The target was a T9SS type A sorting domain-containing protein from Chitinophagaceae, and the sequence used may represent a single domain of it.

Target sequence: MLDHVLNYPNPFTTRTTFWFDHNRPGQELQVNISIYTVTGKLVKTLRSTIISPGTRSNEVEWNGRDEYGSKIGRGVYIYRLSVRTSDGQQAHKMEKLYIL

The binder was a 125-residue nanobody, numbered sequentially along its chain rather than by an antibody convention.

Starting sequence: QVQLVESGGGSVQAGGSLRLSCAASGYTDSILVMGWFRQAPGKEREGVAALIPVVRKTYYADSVKGRFTVSLDNAKNTVYLQMNSLKPEDTALYYCAADVEGVDDALDADEYDYWGQGTQVTVSA

Folding the sequences together gives this model.
């Protein structure tokens, strides 16, 4: 259901876009991306509802700022990208991203 | 929904070694952090070691640094605690724990939602 999860550019300096493949073209997708430090502490949650006409999405962008609007430091972070479909199916993947 | 099963406990003389295993099953892709905790009779449960699987970052209590090593076998969804140079003070019931929502302190037991049943380690003088 959810495949090829990545962010580009990676590493990034100012902003990055999250990409994923899915099997629900034309459906409303609830996308949730939680970003964590390497110690496991939550930094930011990005929530978006999209309609993806094909099988690949690139509609969610992040500017490298935490929930308080502060630019976070250089280094490695963990993110979990979660998708919920309109029929209630869910999937997620965890990946790494890098900030310069 | 995560299930954790510990194994590898037993009795050993001071200076000896044991390796504990924690096999995770269920929705293991959700796990952000795994930890080892211990509780001796009459004492509070304390954090021993923790690991962030995605980046393989590890954390240790000061009392075990240099003696204990935590590691991960992703293919088996299994975390190990290698315990060397064991002391009688290490005698305790050892628990594996996991969390899926994130932690502020990886050695704080109150931050973990999923727990195993525990495995006994006894170190004789």

The site on the target comprised the strand residues Y36, V76, I78, R80, H92, M94, E95 and K96, together with a loop running from V38 to K41. At the outset, the binder's three complementarity-determining regions (CDRs) all reached it. CDR2 packed against both loop and strands, while CDR1 and CDR3 supplied backbone hydrogen bonds and the side chain of binder L32 lay against target Y36 and I78.

All structures were computer models, and every effect on binding was predicted from them rather than measured. Each step introduced one or more mutations into the template, meaning the best design up to that point, and was compared with it.

## Step 1: Position 30

The CDR1 mutation S30->K produced a large predicted loss, and the starting design remained the template. Binder S30 had hydrogen-bonded to target R80 through its backbone, whereas the variant could not be placed reliably on the target. Lysine retains that backbone, so the difficulty presumably lay in bringing a long, positive side chain close to an arginine.

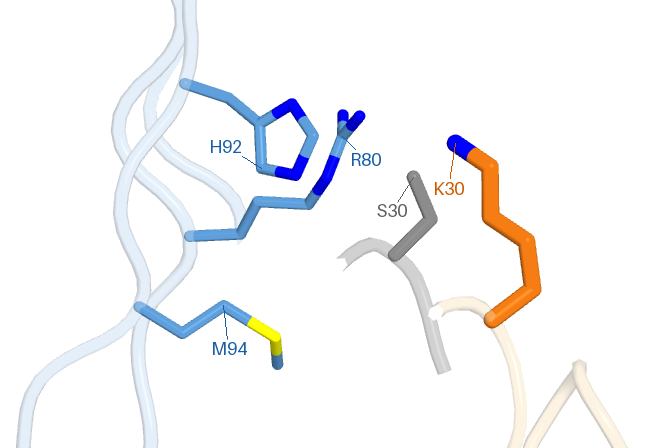
S30->K is shown near target R80, H92 and M94, with the old side chain in gray, the new one in orange and the target's residues in blue. Each close-up shows one of several predicted models, with close polar atoms joined by dashes; the text counts only contacts that most of the models share.

## Step 2: Positions 30, 55 and 102

Together, S30->L, V55->I and G102->A scored far below the template. Binder S30 had bonded to target R80, V55 had packed against target V38, I78 and K96, and G102 had grazed target Y36 and G40. All three replacements added bulk, which may have crowded the interface, but no dependable complex emerged and no single mutation could be blamed.

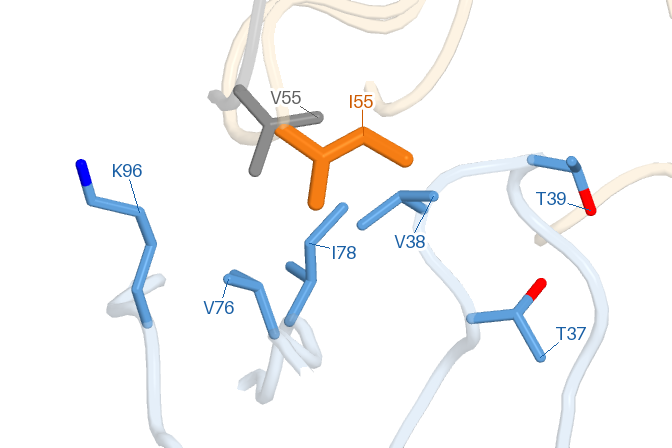
V55->I is superimposed on the template's pose near target V38, V76, I78 and K96.

## Step 3: Position 55

V55->T, in CDR2, was predicted to be strongly deleterious, and left the binding mode uncertain. Threonine has nearly the shape of valine but exchanges a methyl group for a hydroxyl. The result therefore suggested that the surface formed by target V38, I78 and K96 favored a nonpolar partner, since a hydroxyl buried there might give up water without finding a new hydrogen bond.

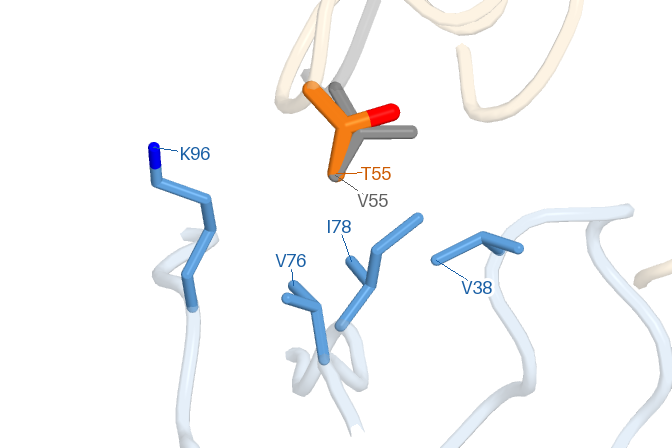
V55->T is shown beside target V38, V76, I78 and K96.

## Step 4: Position 54

V54->I gave a predicted gain and became the template. Valine had packed against target I78 and M94; isoleucine kept both contacts and also reached E95 and K96. The extra carbon probably covered more of the strand surface while preserving valine's branching near the backbone. The gain came despite the loss of a backbone hydrogen bond from binder D29 to target H92.

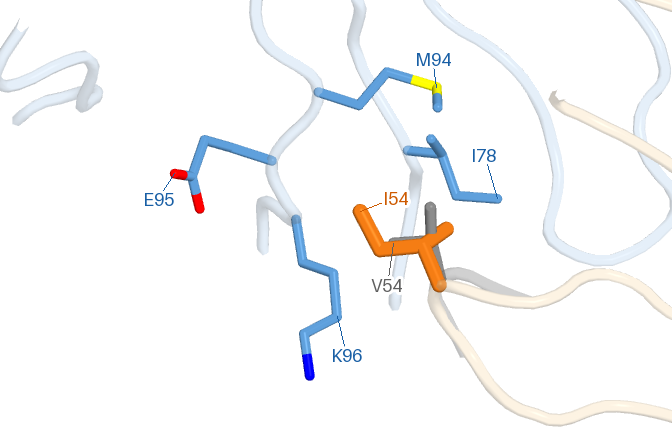
V54->I is shown against target I78, M94, E95 and K96.

## Step 5: Positions 52, 101 and 103

The combination of I52->T, E101->R and V103->L was heavily disfavored by the calculation. In the template, binder I52 rested on target T39, E101 lightly touched target Y36, and V103 formed backbone-to-backbone hydrogen bonds with target G40 and K41. The variant had no trustworthy pose, so the effects of the polarity change, charge reversal and enlargement could not be separated.

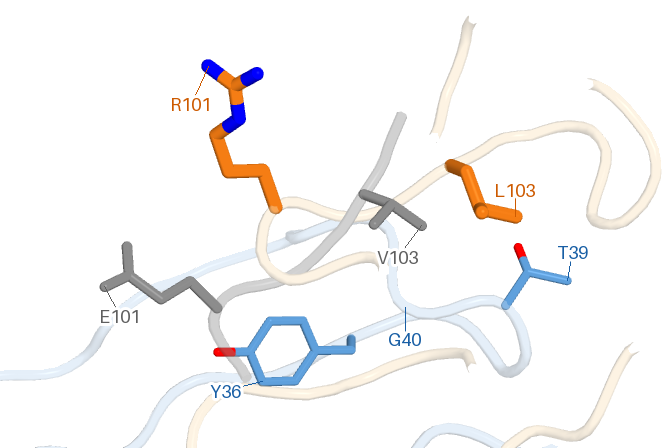
V103->L and E101->R are shown near target Y36, T39 and G40.

## Step 6: Position 101

Alone, E101->R scored below the template, although less severely than the triple mutant. Glutamate had only brushed target Y36, and arginine did little more, adding a marginal contact with target L42. Elsewhere, binder D29 regained its bond to target H92, while binder Y59 lost one to the backbone of target V38. These contacts did not clearly explain the loss, though a positive charge may have been unwelcome at a site already rich in basic residues.

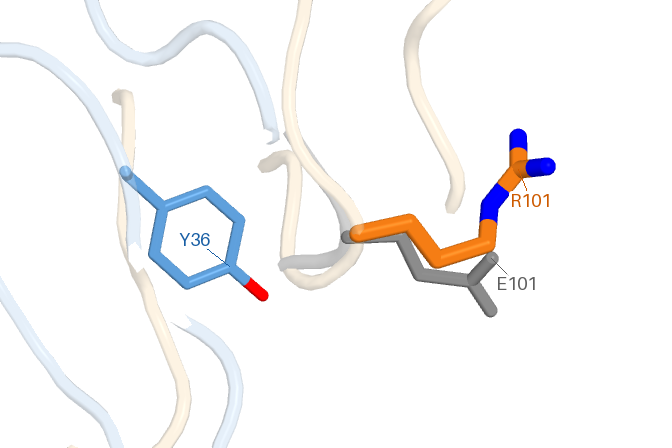
E101->R is shown beside target Y36.

## Step 7: Position 103

V103->L by itself was predicted to be neutral, and the template was unchanged. Leucine preserved the backbone hydrogen bonds to target G40 and K41 but lacked valine's packing on G40, while binder K57 came to rest against target V38. This CDR3 position appeared to act mainly through its backbone, which would explain why either aliphatic side chain served.

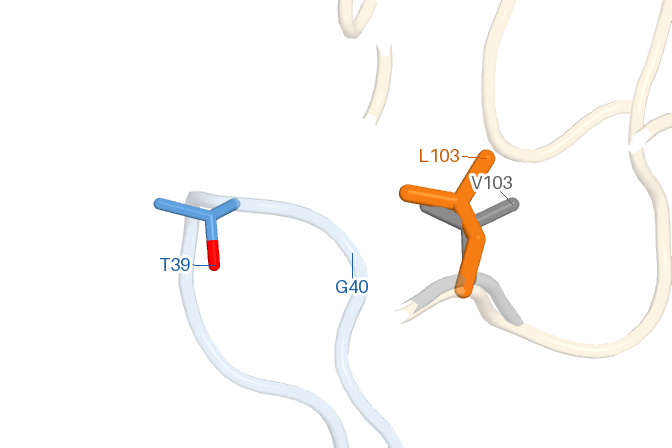
V103->L is shown next to target T39 and G40.

## Step 8: Positions 57, 59 and 103

K57->N, Y59->Q and V103->L were together predicted to be beneficial, and all three were carried forward. Binder K57 had skimmed target V38, and asparagine lightly touched both V38 and T39. Binder Y59 had packed on target T39 and bonded to the V38 backbone, whereas glutamine kept only a slight contact with T39. Binder L103 maintained the backbone bonds to the loop.

Because V103->L had been neutral alone, the gain probably involved one or both CDR2 mutations. The contacts did not account for it, although removing a positive charge or a bulky ring may have eased the approach to the loop.

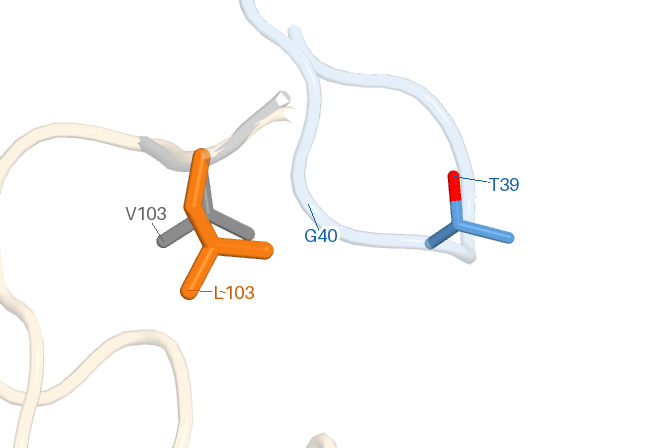
The V103->L mutation of this step is shown beside target T39 and G40.

## Step 9: Position 104

D104->W was expected to reduce affinity sharply. Binder D104 had made only a glancing contact with target K41, yet the tryptophan variant yielded no convincing complex. The aspartate may have complemented that lysine's charge, or the large indole ring may have disturbed the neighboring CDR3 backbone.

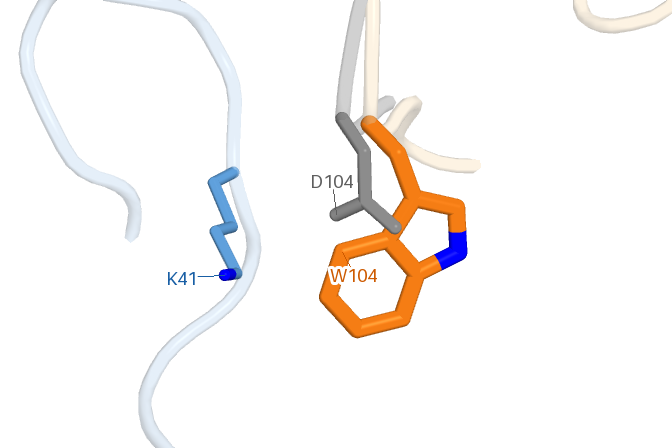
D104->W is superimposed on the template's pose near target K41.

## Step 10: Positions 30, 31 and 54

S30->Q, I31->R and I54->L jointly caused a large predicted loss, and the variant's placement was unresolved. The backbone of binder S30 had bonded to target R80 and H92, I31 had grazed target M94, and I54 had covered target I78 and M94 through K96. Enlarging position 30, adding a charge or moving the branch point at position 54 could each have contributed.

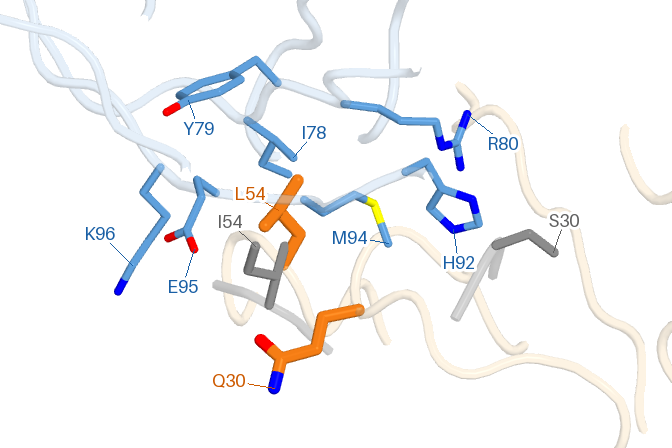
I54->L and S30->Q are superimposed on the template's pose near target I78, R80, H92, M94, E95 and K96.

## Step 11: Position 54

I54->Y scored far below the template. Tyrosine still packed against target M94, E95 and K96, and it added hydrogen bonds to E95 and the M94 backbone. Binder N57 also gained a bond to the backbone of target V38. However, isoleucine's contact with target I78 disappeared, suggesting that close aliphatic packing there mattered more than the new polar contacts.

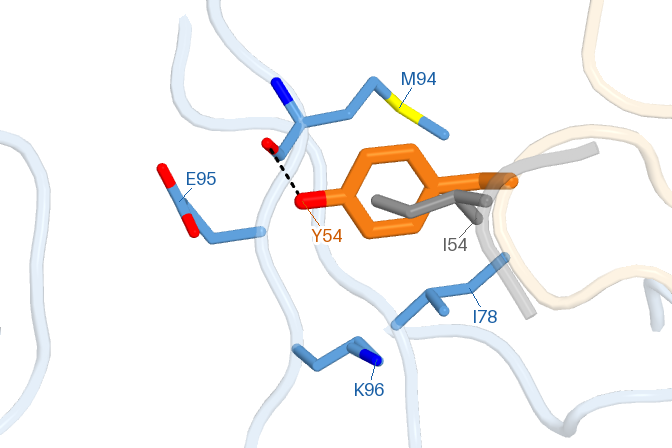
I54->Y is shown against target I78, M94, E95 and K96.

## Step 12: Positions 52, 54 and 99

The set I52->Y, I54->V and D99->N was predicted to be highly deleterious, with no reliable binding geometry. Returning to valine at position 54 undid the gain-producing mutation of step 4, while tyrosine placed a ring where binder I52 had met target T39. Binder D99 had no stable target contact, so any effect there was probably indirect. The individual contributions remained unknown.

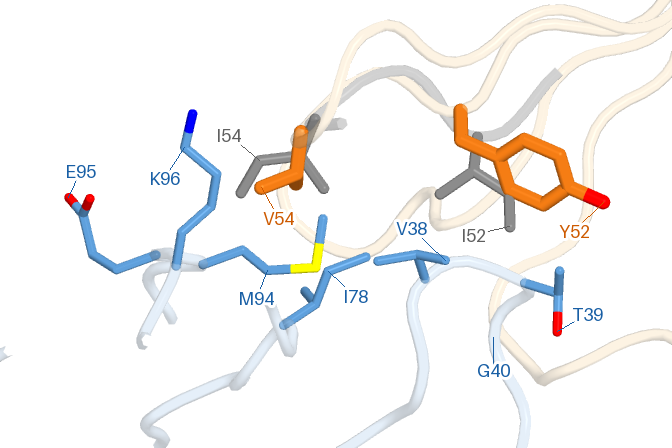
I54->V and I52->Y are shown near target V38, T39, G40, I78, M94, E95 and K96.

## Step 13: Position 55

The calculation strongly disfavored V55->P and found no secure pose for it. Proline is nonpolar, but its ring constrains the backbone and removes the amide hydrogen. Taken with V55->T, this suggested that packing against target V38, I78 and K96 depended on valine's shape as well as its hydrophobicity.

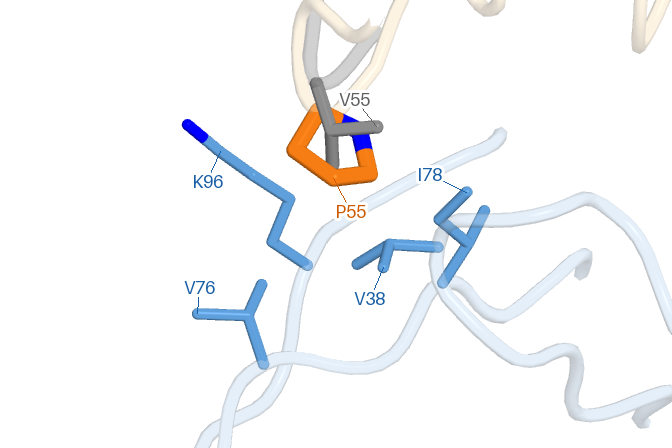
V55->P is superimposed on the template's pose near target V38, V76, I78 and K96.

## Step 14: Position 102

A large predicted loss followed G102->I. Binder G102 had made only faint contact with target Y36 and G40, and the variant could not be positioned with confidence. Glycine may have let CDR3 bend or approach the loop closely enough for binder residue 103 to form its backbone bonds, which a branched side chain could prevent.

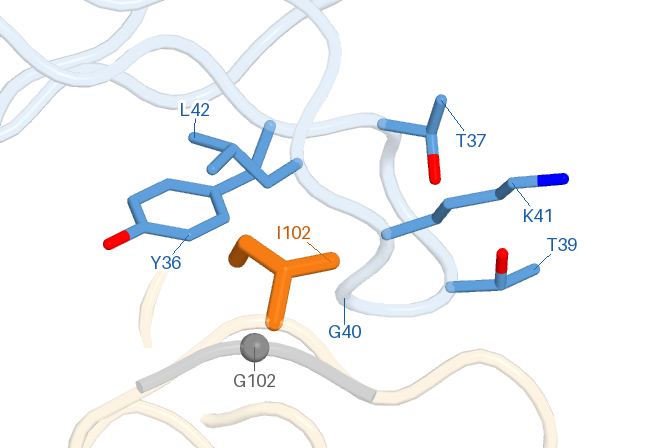
G102->I is superimposed on the template's pose near target Y36, T39, G40 and K41.

## Step 15: Position 52

I52->T was expected to enhance affinity and was adopted as the template. Isoleucine had packed on target T39, whereas threonine packed on V38 and hydrogen-bonded to its backbone. Binder N57 and Q59 also settled against target V38 and T39, respectively. A smaller side chain with a hydroxyl thus appeared to suit the loop's exposed backbone. The same mutation had been part of the large loss in step 5, but with different companions and on an earlier template.

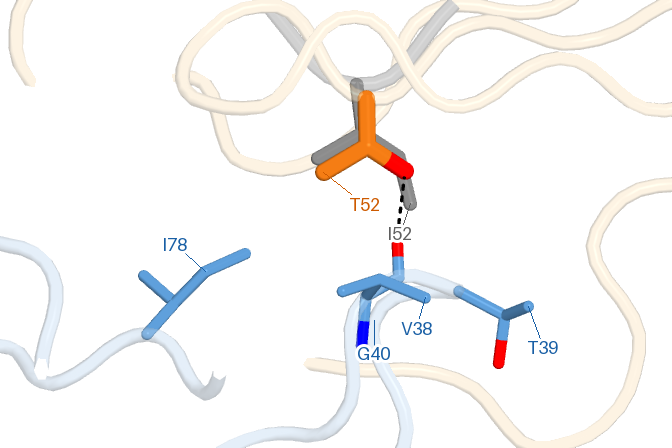
I52->T is shown beside target V38, T39, G40 and I78.

## Step 16: Position 54

I54->R was predicted to be severely deleterious, and no credible pose was obtained. Although target E95 offered a possible charge partner, isoleucine had also packed against target I78, M94 and K96. A long, cationic side chain was probably a poor match for this partly hydrophobic surface and its lysine.

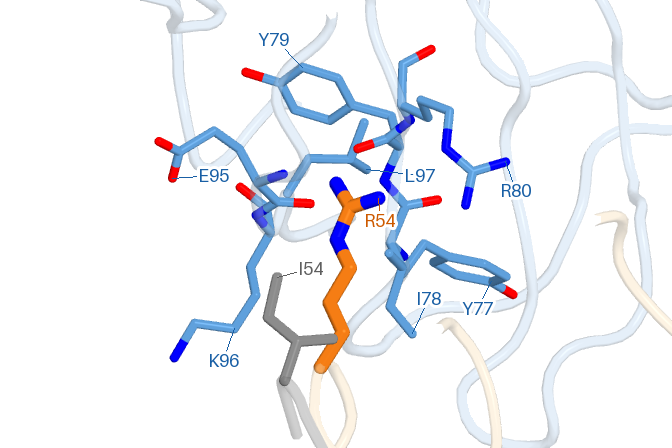
I54->R is superimposed on the template's pose near target I78, R80, E95 and K96.

## Step 17: Positions 32, 52 and 104

L32->F, T52->W and D104->L together scored far below the template and gave no well-defined complex. Binder L32 had packed against target Y36, G40 and I78, T52 had bonded to the target V38 backbone, and D104 had lain at the edge of target K41. Crowding by the two rings, loss of the hydroxyl and removal of the negative charge were all plausible causes, but none was isolated.

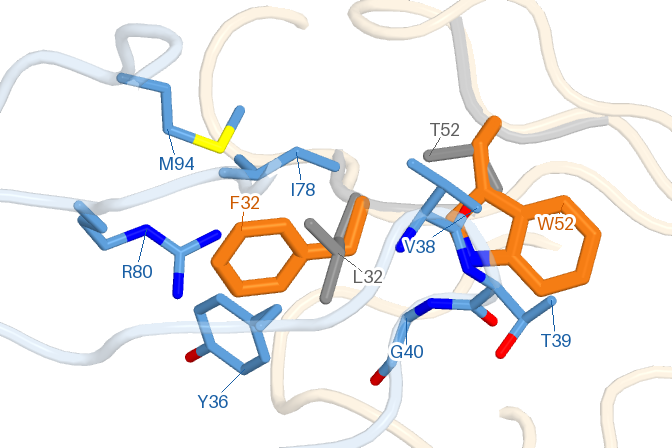
L32->F and T52->W are superimposed on the template's pose near target Y36, V38, T39, G40 and I78.

## The resulting design

The best design overall was that of step 15, carrying I52->T, V54->I, K57->N, Y59->Q and V103->L. It scored far above the starting nanobody, and its interface was modelled with confidence.

Final sequence: QVQLVESGGGSVQAGGSLRLSCAASGYTDSILVMGWFRQAPGKEREGVAALTPIVRNTQYADSVKGRFTVSLDNAKNTVYLQMNSLKPEDTALYYCAADVEGLDDALDADEYDYWGQGTQVTVSA

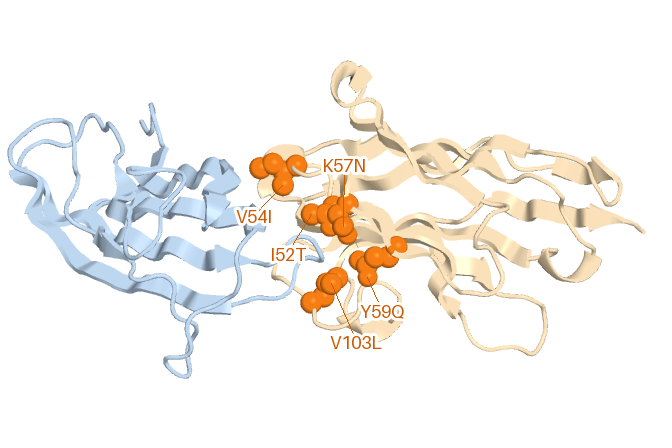
The whole final complex is shown with the target in pale blue, the binder in pale orange and the side chains that differ from the start as orange spheres.

## What the predictions favored

The predictions favored compact aliphatic side chains around target I78, which was contacted by binder L32, I54 and V55. Isoleucine was the best residue tried at position 54, reaching across to target M94, E95 and K96, and valine was preferred at position 55. Against the target loop, the calculation favored a small hydrogen-bonding threonine at binder position 52, flanked by the neutral polar N57 and Q59, whose benefits were not separated.

The remaining anchors were backbone hydrogen bonds, from binder D29 to target H92, from binder S30 and V100 to target R80, and from binder L103 to target G40. Position 103 accepted valine or leucine, while the small S30 and G102 and the acidic E101 and D104 were best retained.

The changes to avoid, according to the predictions, were added positive charge at binder positions 30, 54 and 101, bulky side chains at 54, 102 and 104, and threonine or proline at 55. A new hydrogen bond accompanied a predicted gain at the target loop, but on the strands such bonds did not appear to compensate for lost packing against I78.